Student: What is the target?

Tutor: A CtsR family transcriptional regulator from Eubacteriales, possibly just one domain of it.

Student: Here is the target sequence: MASKSDYIEQMIKKLLLEHGGYCEISRNAFAEKLNVVPSQISYVIETRFKTQHGYLVESRRGSGGSIRIRRVTNASNAQQLMQLVEYSDTYLGQQEAFIALRSLSEQEIISQKLEQVMRAALSNKSLNFLDSDERDLLRATIFRNMLTSLAALTKEE

And the starting minibinder: MSAIEESIEELRRIGEELEKALEEAGNEKLLRRIRRVRELLDEFAERYYAAGSDGNKYMMALLAYLLVIKFERIAEKFLQ

Backbone model:
Amino acid sequence: MASKSDYIEQMIKKLLLEHGGYCEISRNAFAEKLNVVPSQISYVIETRFKTQHGYLVESRRGSGGSIRIRRVTNASNAQQLMQLVEYSDTYLGQQEAFIALRSLSEQEIISQKLEQVMRAALSNKSLNFLDSDERDLLRATIFRNMLTSLAALTKEE
Amino acid sequence: MSAIEESIEELRRIGEELEKALEEAGNEKLLRRIRRVRELLDEFAERYYAAGSDGNKYMMALLAYLLVIKFERIAEKFLQ
């Protein structure tokens, strides 16, 4: 069910979409337009538009209390890549790697072409000079390095 | 309640049983692995319950499924 906070969030997201992922709002003017109190605008921004949610927020005191909100291009993608790294284990089987890579491709975080190249590099066939445990150990190391590098490149773009 | 919550509870049960079996078998290498994967499960569960509706539901489902695959891999190696 929609609340005042949900409504405020939706309107900010609409502004971000309309302006290419960036908006600058006056807290007081925006509150007046939406018929809410300014502290409620601040509350929604502080709780729902954080870096962990893919946003950068800068508040400027004095000059009308403007608030600048920017959607970090690909911040969600970089966070998802690093979550896969965070939850990786010292060992990584081929099936687990392929499922993770397919998911990244389906989410358009990586291209289908890149997915296929990474699958080839991490496949049992590529690592068959090692026994099963050493294969899983090396696969995990390469997987983490690849995703970490990709996350860094994604943030720069 | 949810599919992810049911998976967490089932994986805790399976992990406990698998760890006991590995201890009884004296398989120290796989025992270290299962203990690490159980730690990852607990970390995941904490983040899942703390996030509530704020989390990325697709990503949470993916991580839960990958945890299932991790437990299955250890069980597979134990049975070889």
């Amino acid at each position: 069910m929609a609340s005042k906070s949900d409504y405020i969030e939706q309107m900010i997201k609409k502004l971000l979409l309309e302006h290419g992922g960036y908006c600058e709002i006056s807290r007081n003017a925006f509150a007046e337009k939406l018929n809410v109190v300014p502290s409620q605008i601040s509350y929604v921004i502080e709780t729902r538009f954080k870096t962990q949610h893919g946003y950068l927020v800068e508040s400027r005191r004095g000059s009308g209390g403007s608030i600048r909100i920017r959607r970090v291009t690909n911040a969600s993608n970089a966070q998802q890549l690093m979550q896969l790294v965070e939850y990786s284990d010292t060992y990584l089987g081929q099936q687990e790697a392929f499922i993770a890579l397919r998911s990244l491709s389906e989410q358009e975080i990586i291209s289908q072409k890149l997915e296929q190249v990474m699958r080839a590099a991490l496949s049992n066939k590529s690592l068959n000079f090692l026994d099963s445990d050493e294969r899983d150990l090396l696969r995990a190391t390469i997987f983490r390095n690849m995703l970490t590098s990709l996350a860094a490149l994604t943030k720069e773009e | 309640m949810s599919a992810i919550e049911e998976s967490i509870e089932e994986l805790r049960r399976i992990g406990e049983e698998l760890e006991k079996a590995l201890e009884e078998a004296g398989n120290e290498k796989l025992l270290r692995r299962i203990r690490r994967v159980r730690e990852l499960l607990d970390e995941f569960a904490e983040r899942y319950y703390a996030a509530g509706s704020d989390g990325n539901k697709y990503m949470m489902a993916l991580l839960a499924y990958l945890l299932v695959i991790k437990f299955e891999r250890i069980a597979e190696k134990f049975l070889q």

Where do they meet?

Tutor: The binder's second and third helices cover a mostly helical site, including the target's Tyr87, Ile99 and several acidic residues. All structures and changes in binding here come from computation, not measurement.

Student: What about Met59Gln/Ile69Leu, in the third helix? Met59 rests against target Gln80, Gln83 and Leu84, and Ile69 against target Gln95, Glu96 and Ile99.

Tutor: This variant is expected to be a stronger binder and becomes the best design so far. Gln59 hydrogen-bonds to the target's Gln83 and Gln80 backbone, while Leu69 keeps similar packing. An amide plausibly suits those polar neighbours, though either substitution could be responsible.

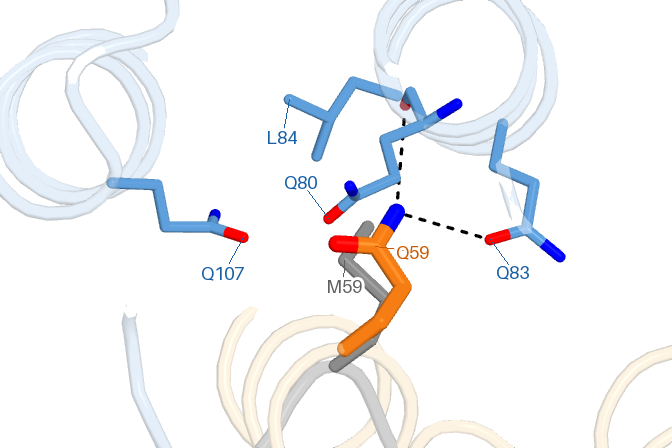
Met59Gln near target Gln80, Gln83 and Leu84, with the old side chain gray, the new one orange and target residues blue. The close-ups each come from a single predicted structure, whose polar contacts are dashed; a bond that most other predictions lack is treated as absent in the text.

Student: And Arg47Lys/Tyr58Phe/Leu63Met/Arg73His? On the target, Arg47 pairs with Glu86, Tyr58 hydrogen-bonds to Ser103, Leu63 contacts Gln83 and Tyr87, and Arg73 engages Ser132 and Asp136.

Tutor: It is expected to be a weaker binder. Lys47 and Met63 retain their partners, but Phe58, lacking a hydroxyl, moves toward target Leu16 and Leu17. His73 trades a salt bridge to target Asp136 for a hydrogen bond. Either polar loss may matter.

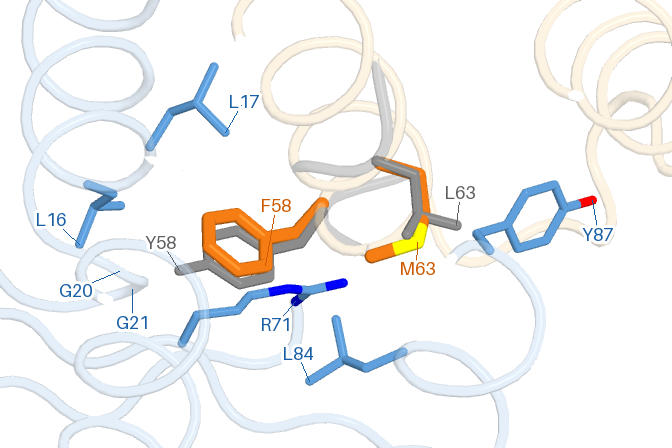
Tyr58Phe/Leu63Met with target Leu16, Leu17, Leu84 and Tyr87, the old binder overlaid on the new pose.

Student: What happens with Arg33Ser/Tyr58His? Arg33, in the second helix, touches target Tyr91 and Asp133; Tyr58 touches target Gln52, Ser103 and Gln107.

Tutor: A much weaker binder is expected, with a shifted pose. Ser33 has no lasting contact, and His58 keeps only target Gln107. The shorter side chains probably cannot span the same gaps.

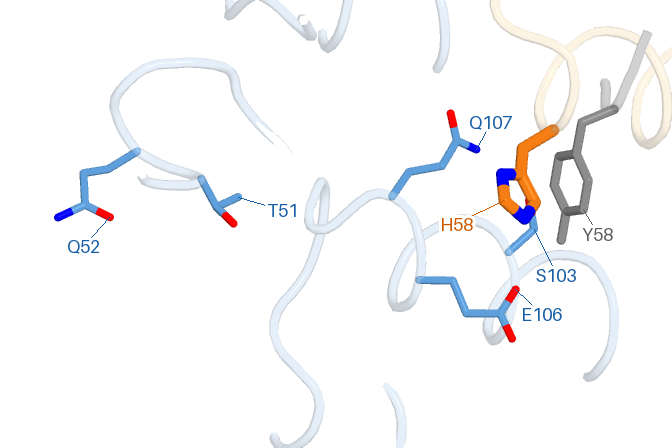
Tyr58His beside target Gln52, Ser103 and Gln107.

Student: How about Leu63Gln/Arg73Asn? Leu63 lies against target Gln83 and Tyr87, while Arg73 bonds to target Ser132 and Asp136.

Tutor: That is expected to be a far weaker binder. Gln63 only grazes target Tyr87, which also loses the binder's Phe44, and Asn73 keeps just a hydrogen bond to target Asp136. Losing both nonpolar cover and a charge pair is the likely cost.

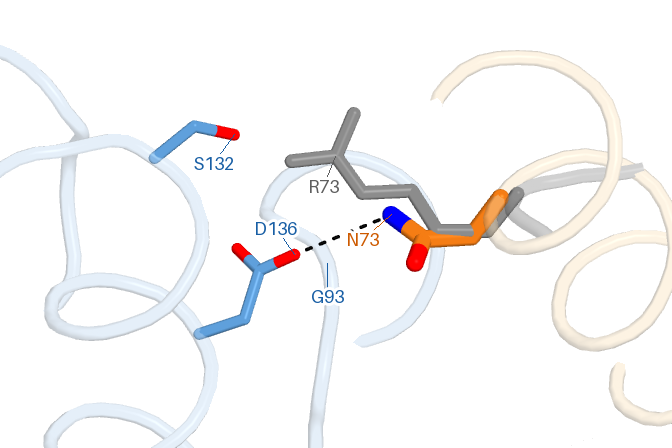
Arg73Asn beside target Ser132 and Asp136.

Student: Consider Arg36Tyr/Phe44Ser/Tyr58Phe/Leu62Glu. Arg36 pairs with target Asp89, Phe44 contacts target Tyr87, and both Tyr58 and Leu62 meet target Ser103.

Tutor: We expect a much weaker binder, and no reliable arrangement emerges. Removing a salt bridge and an aromatic contact while adding acid to a packing position may be too disruptive.

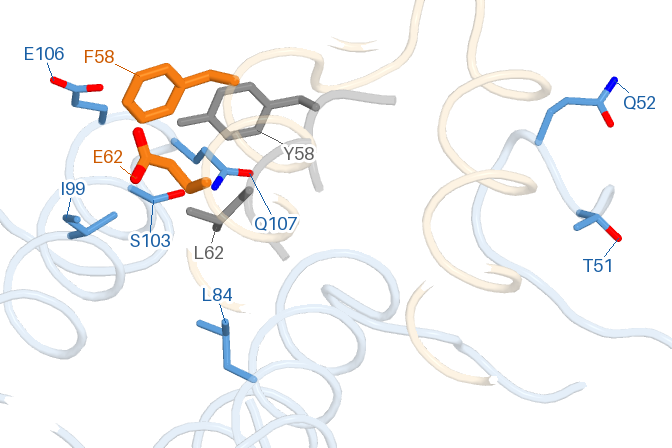
Tyr58Phe/Leu62Glu with target Gln52, Ile99, Ser103 and Gln107.

Student: What of Arg33Gln/Phe44Val/Lys70Tyr/Arg73Met? The three basic residues pair with target Asp133, Glu96 and Asp136 respectively, and Phe44 sits against target Tyr87.

Tutor: This too is expected to be a far weaker binder, with uncertain placement. Stripping three positive charges opposite an acidic surface is a plausible cause, though none is changed alone.

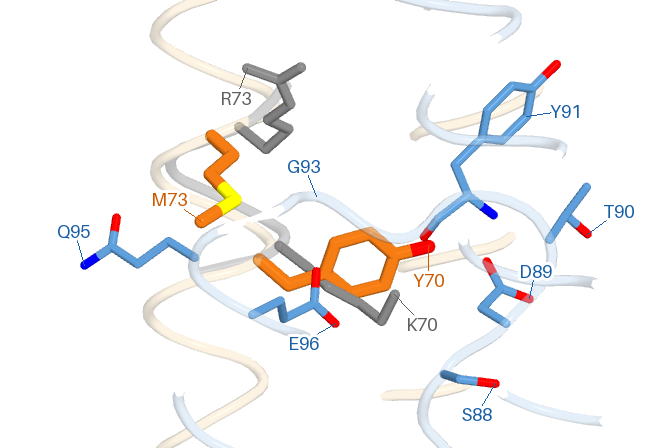
Lys70Tyr/Arg73Met near target Ser88, Tyr91 and Glu96, the variant overlaid on the earlier pose.

Student: And Arg36Trp/Arg47Glu/Leu63Val/Leu66Phe? The arginines pair with target Asp89 and Glu86; Leu63 contacts target Gln83 and Tyr87, and Leu66 target Glu96 and Ile99.

Tutor: The expectation is a much weaker binder. Both salt bridges disappear and the pose moves. Val63 keeps its neighbours, but Phe66 switches to target Tyr87 and Ser88. Lost charge pairing and extra bulk could both contribute.

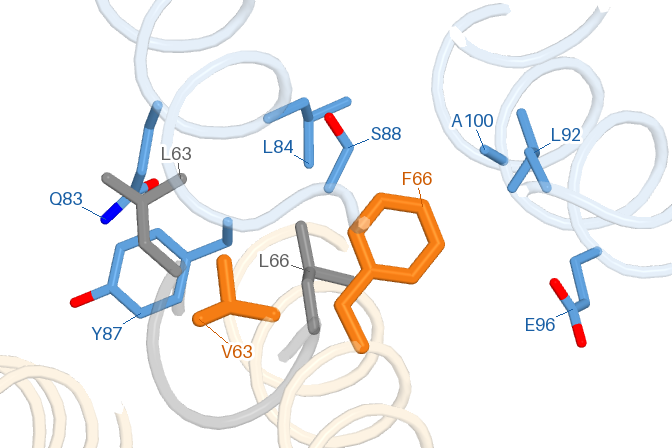
Leu63Val/Leu66Phe among target Gln83, Tyr87, Ser88 and Glu96.

Student: What does Phe44Ile/Met60Leu do? Phe44 leans on target Tyr87, and Met60 just brushes target Gln83.

Tutor: It gives what should be a weaker binder. Ile44 still meets target Tyr87, and Leu60 has no stable partner. Perhaps a branched side chain fits the tyrosine less well than a ring does.

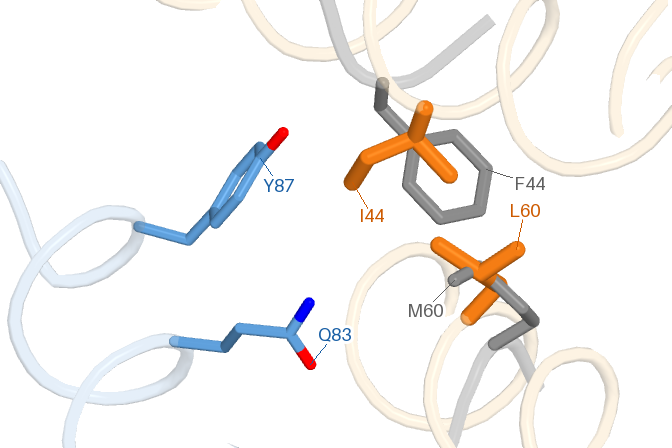
Phe44Ile/Met60Leu near target Gln83 and Tyr87.

Student: How does Lys29Pro/Glu43Lys fare? Lys29 hardly reaches target Asp133, and Glu43 sits near the like-charged target Glu86.

Tutor: It is expected to be about as strong a binder, so the best design so far stays. Lys43 forms a salt bridge with target Glu86, while Pro29 makes no regular contact. Proline might offset a gain, or neither may matter much.

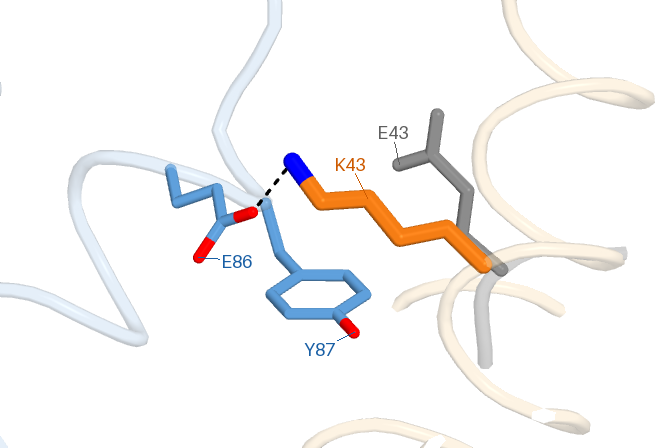
Glu43Lys beside target Glu86 and Tyr87.

Student: What about Glu43Gln/Gln59Leu/Leu63Ile/Tyr65Asp? On the target, Glu43 faces Glu86, Gln59 bonds to Gln80 and Gln83, Leu63 touches Gln83 and Tyr87, and Tyr65 touches Ile99.

Tutor: A stronger binder is expected, and all four carry forward. Gln43 removes the like-charge pairing, Leu59 nestles against target Gln80, Gln83 and Leu84, and Ile63 stays on target Tyr87. Asp65 loses contact, but the binder's Leu62 now reaches target Ile99, and its Tyr58 bonds to target Glu106 instead of Ser103. Less repulsion and rearranged packing may both help.

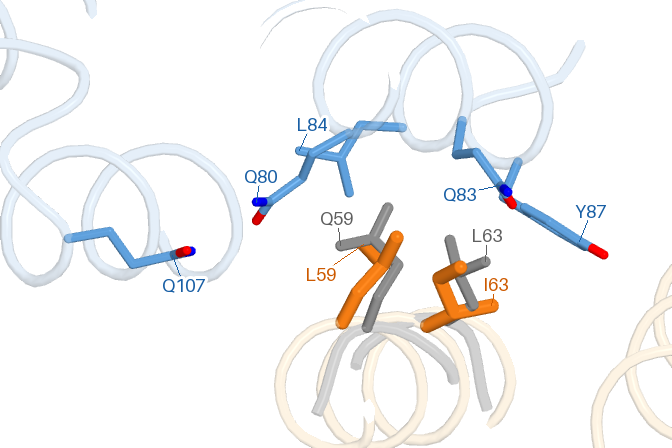
Gln59Leu/Leu63Ile against target Gln80, Gln83, Leu84 and Tyr87.

Student: And Leu59Gln/Leu66Ile? Leu59 contacts target Gln80, Gln83 and Leu84; Leu66 contacts target Glu96 and Ile99.

Tutor: This is expected to be a stronger binder still, making it the best design so far. Gln59 restores its hydrogen bonds to target Gln80 and Gln83, and Ile66 keeps the same partners. The previous gain may have come despite Leu59, though Ile66 could also explain this one.

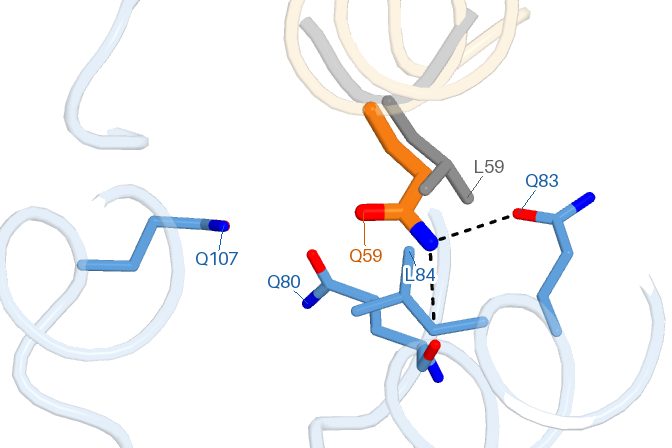
Leu59Gln beside target Gln80, Gln83 and Leu84.

Student: What happens with Arg36Leu/Phe44His/Ile63Pro/Leu67His? Arg36 pairs with target Asp89, and the others surround target Tyr87, Leu67 only loosely.

Tutor: Expect a much weaker binder, without a dependable pose. Proline probably distorts the third helix, while the other substitutions remove a charge and make the tyrosine's surroundings more polar.

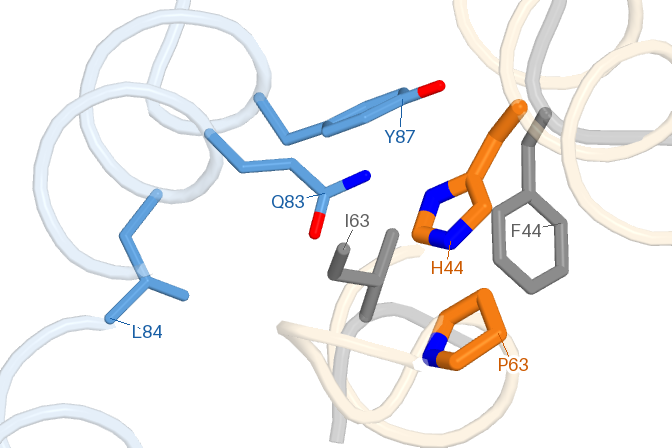
Phe44His/Ile63Pro around target Tyr87, the variant overlaid on the earlier pose.

Student: How about Phe44Val/Glu72Gln? Phe44 has packing and a backbone hydrogen bond with target Tyr87; Glu72 has no consistent partner.

Tutor: That is expected to be a weaker binder. Val44 still touches the tyrosine but loses the bond, and the binder's Leu62 leaves target Leu84 and Ile99. Since Gln72 also stays clear of the target, the smaller residue at 44 is the likelier cause.

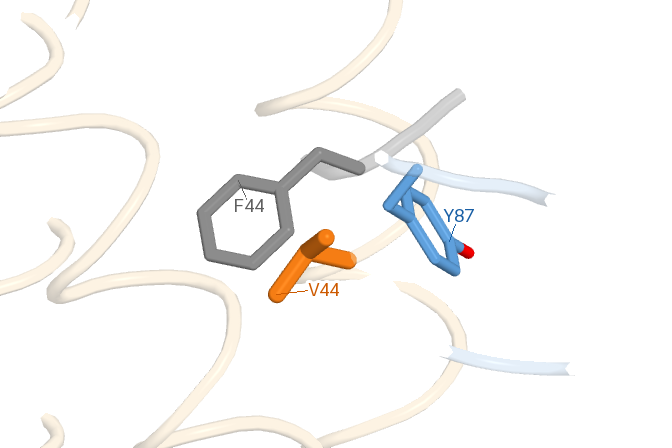
Phe44Val beside target Tyr87.

Student: And Asp54Glu/Leu62Glu? Asp54 is in a loop without firm target contacts, while Leu62 sits among target Leu84, Ile99, Ala100 and Ser103.

Tutor: A weaker binder is expected. Glu54 stays free, but Glu62 loses target Leu84 and Ala100 and approaches target Glu106. An acid probably suits neither the nonpolar patch nor its negative neighbour.

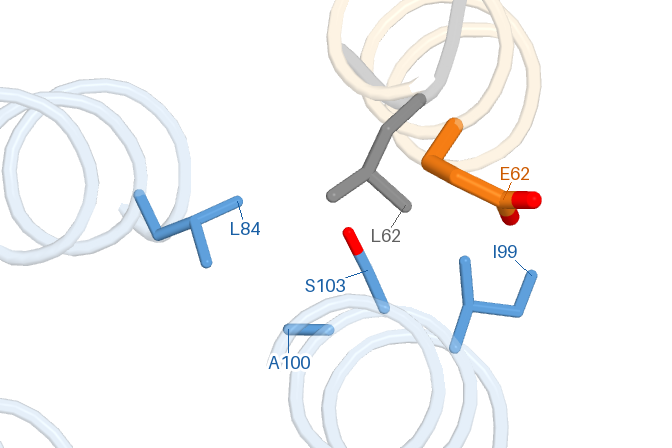
Leu62Glu among target Leu84, Ile99, Ala100 and Ser103.

Student: What of Phe44Val/Ala61Asn? Phe44 holds target Tyr87, whereas Ala61 has no settled contact.

Tutor: It should be a weaker binder. Asn61 finds no partner, and Val44 keeps both packing and the backbone bond, so that bond alone cannot explain valine's showing. Reduced side-chain surface might.

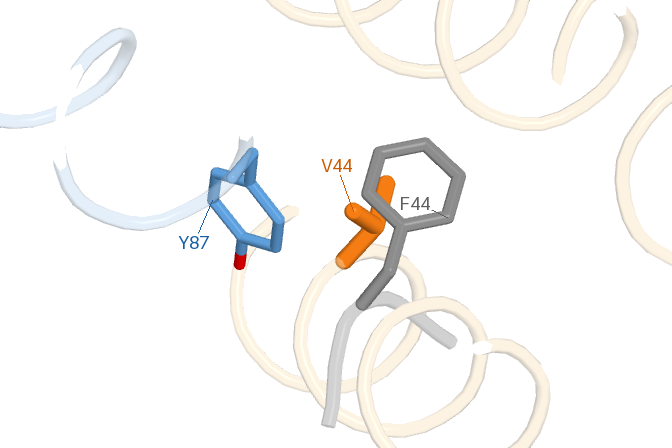
Phe44Val next to target Tyr87.

Student: Consider Phe44Val/Gly55Ala. Phe44 rests on target Tyr87, and the loop's Gly55 makes no sustained contact.

Tutor: Here a far weaker binder is expected. Val44 stays on the tyrosine, Ala55 skims target Thr73 and Asn74, and the binder's Tyr58 and Leu62 lose contacts. The drop exceeds those of the last two Val44 variants, suggesting that the loop needs glycine's flexibility or small size.

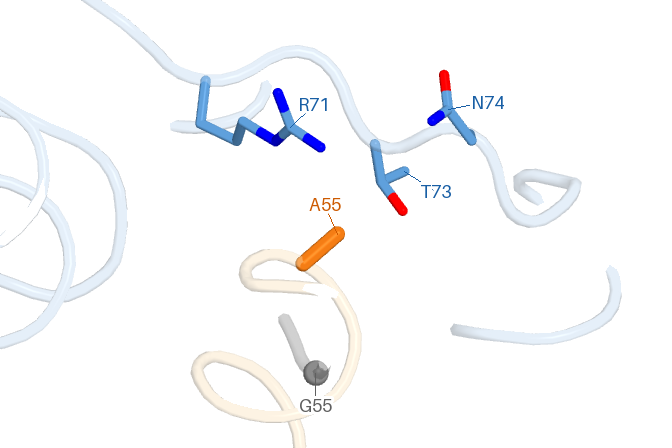
Gly55Ala near target Thr73 and Asn74, the old binder overlaid on the new pose.

Student: How does Arg36Lys/Asp54Asn/Gln59Leu/Arg73Lys fare? Asp54 is unpaired; on the target, Arg36 engages Asp89, Gln59 engages Gln80 and Gln83, and Arg73 engages Ser132 and Asp136.

Tutor: The variant is expected to be a weaker binder. Lys36 scarcely reaches target Asp89, Asn54 grazes target Asn74, and Leu59 gives up the hydrogen bonds. Lys73 keeps target Asp136 but loses Ser132. Arginine's reach and hydrogen bonding may matter beyond its charge.

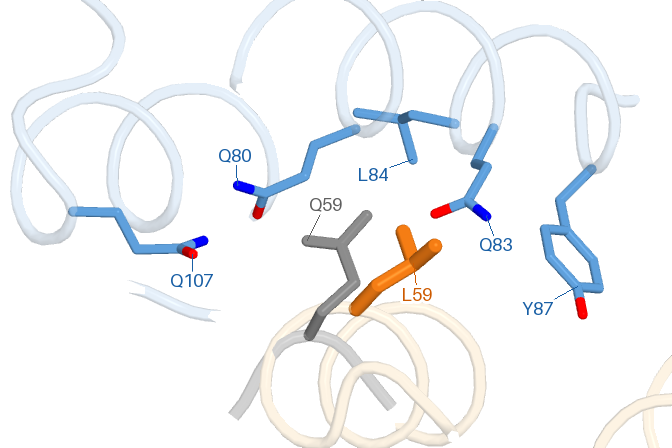
Gln59Leu beside target Gln80, Gln83 and Leu84.

Student: And Phe44Tyr/Asn56Tyr/Gln59Ser/Lys77Ala? Phe44 meets target Tyr87, Asn56 and Gln59 bond to target Gln80, and Lys77 bonds to target Ser132, Asp133 and Asp136.

Tutor: We expect a weaker binder. Tyr44 still lies against the target tyrosine, but the other three lose their contacts. Those missing polar links probably contribute.

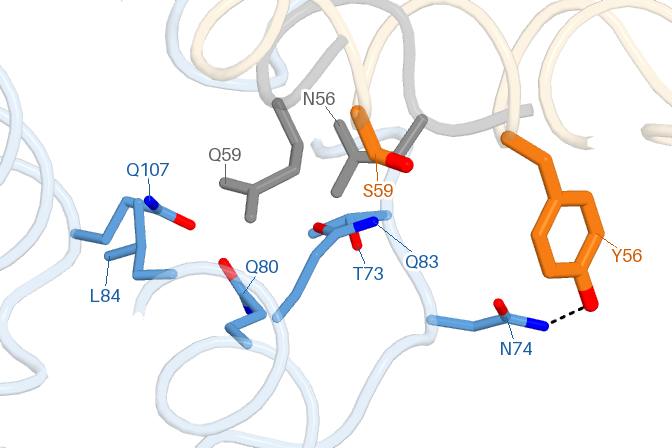
Asn56Tyr/Gln59Ser near target Asn74, Gln80 and Gln83.

Student: Which design is best overall?

Tutor: The one carrying Glu43Gln/Met59Gln/Leu63Ile/Tyr65Asp/Leu66Ile/Ile69Leu. It is expected to be a much stronger binder than the start, with a confidently modelled interface.

Its sequence is: MSAIEESIEELRRIGEELEKALEEAGNEKLLRRIRRVRELLDQFAERYYAAGSDGNKYQMALIADILVLKFERIAEKFLQ

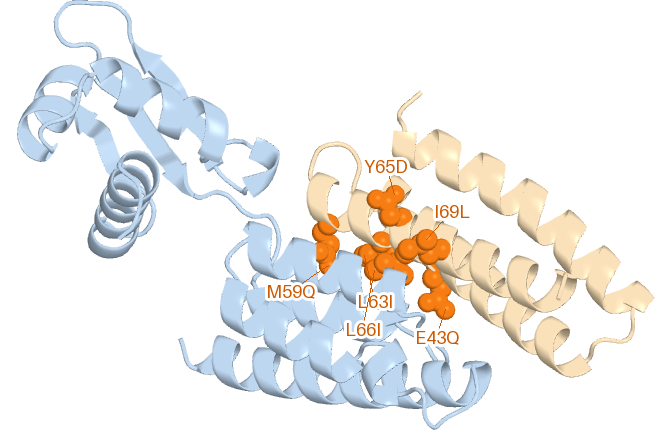
The final complex, with the target pale blue, the binder pale orange and side chains differing from the start as orange spheres.

Student: So what does this target want?

Tutor: The predictions favor a nonpolar centre: binder Phe44 and Ile63 around target Tyr87, and aliphatic residues at 62, 66 and 69 over target Ile99. Around it, they favor the binder's Arg33, Arg36, Arg47, Lys70, Arg73 and Lys77 facing the target's acids. At one end, binder Asn56 and Gln59 hydrogen-bond to target Gln80, and Tyr58 to target Glu106, although leucine is workable at 59.

They argue against shrinking Phe44, putting acid at 62 or proline at 63, replacing Gly55 and stripping positive charges, and tentatively against acid at 43. Because the substitutions come in groups, each single-position preference remains an inference.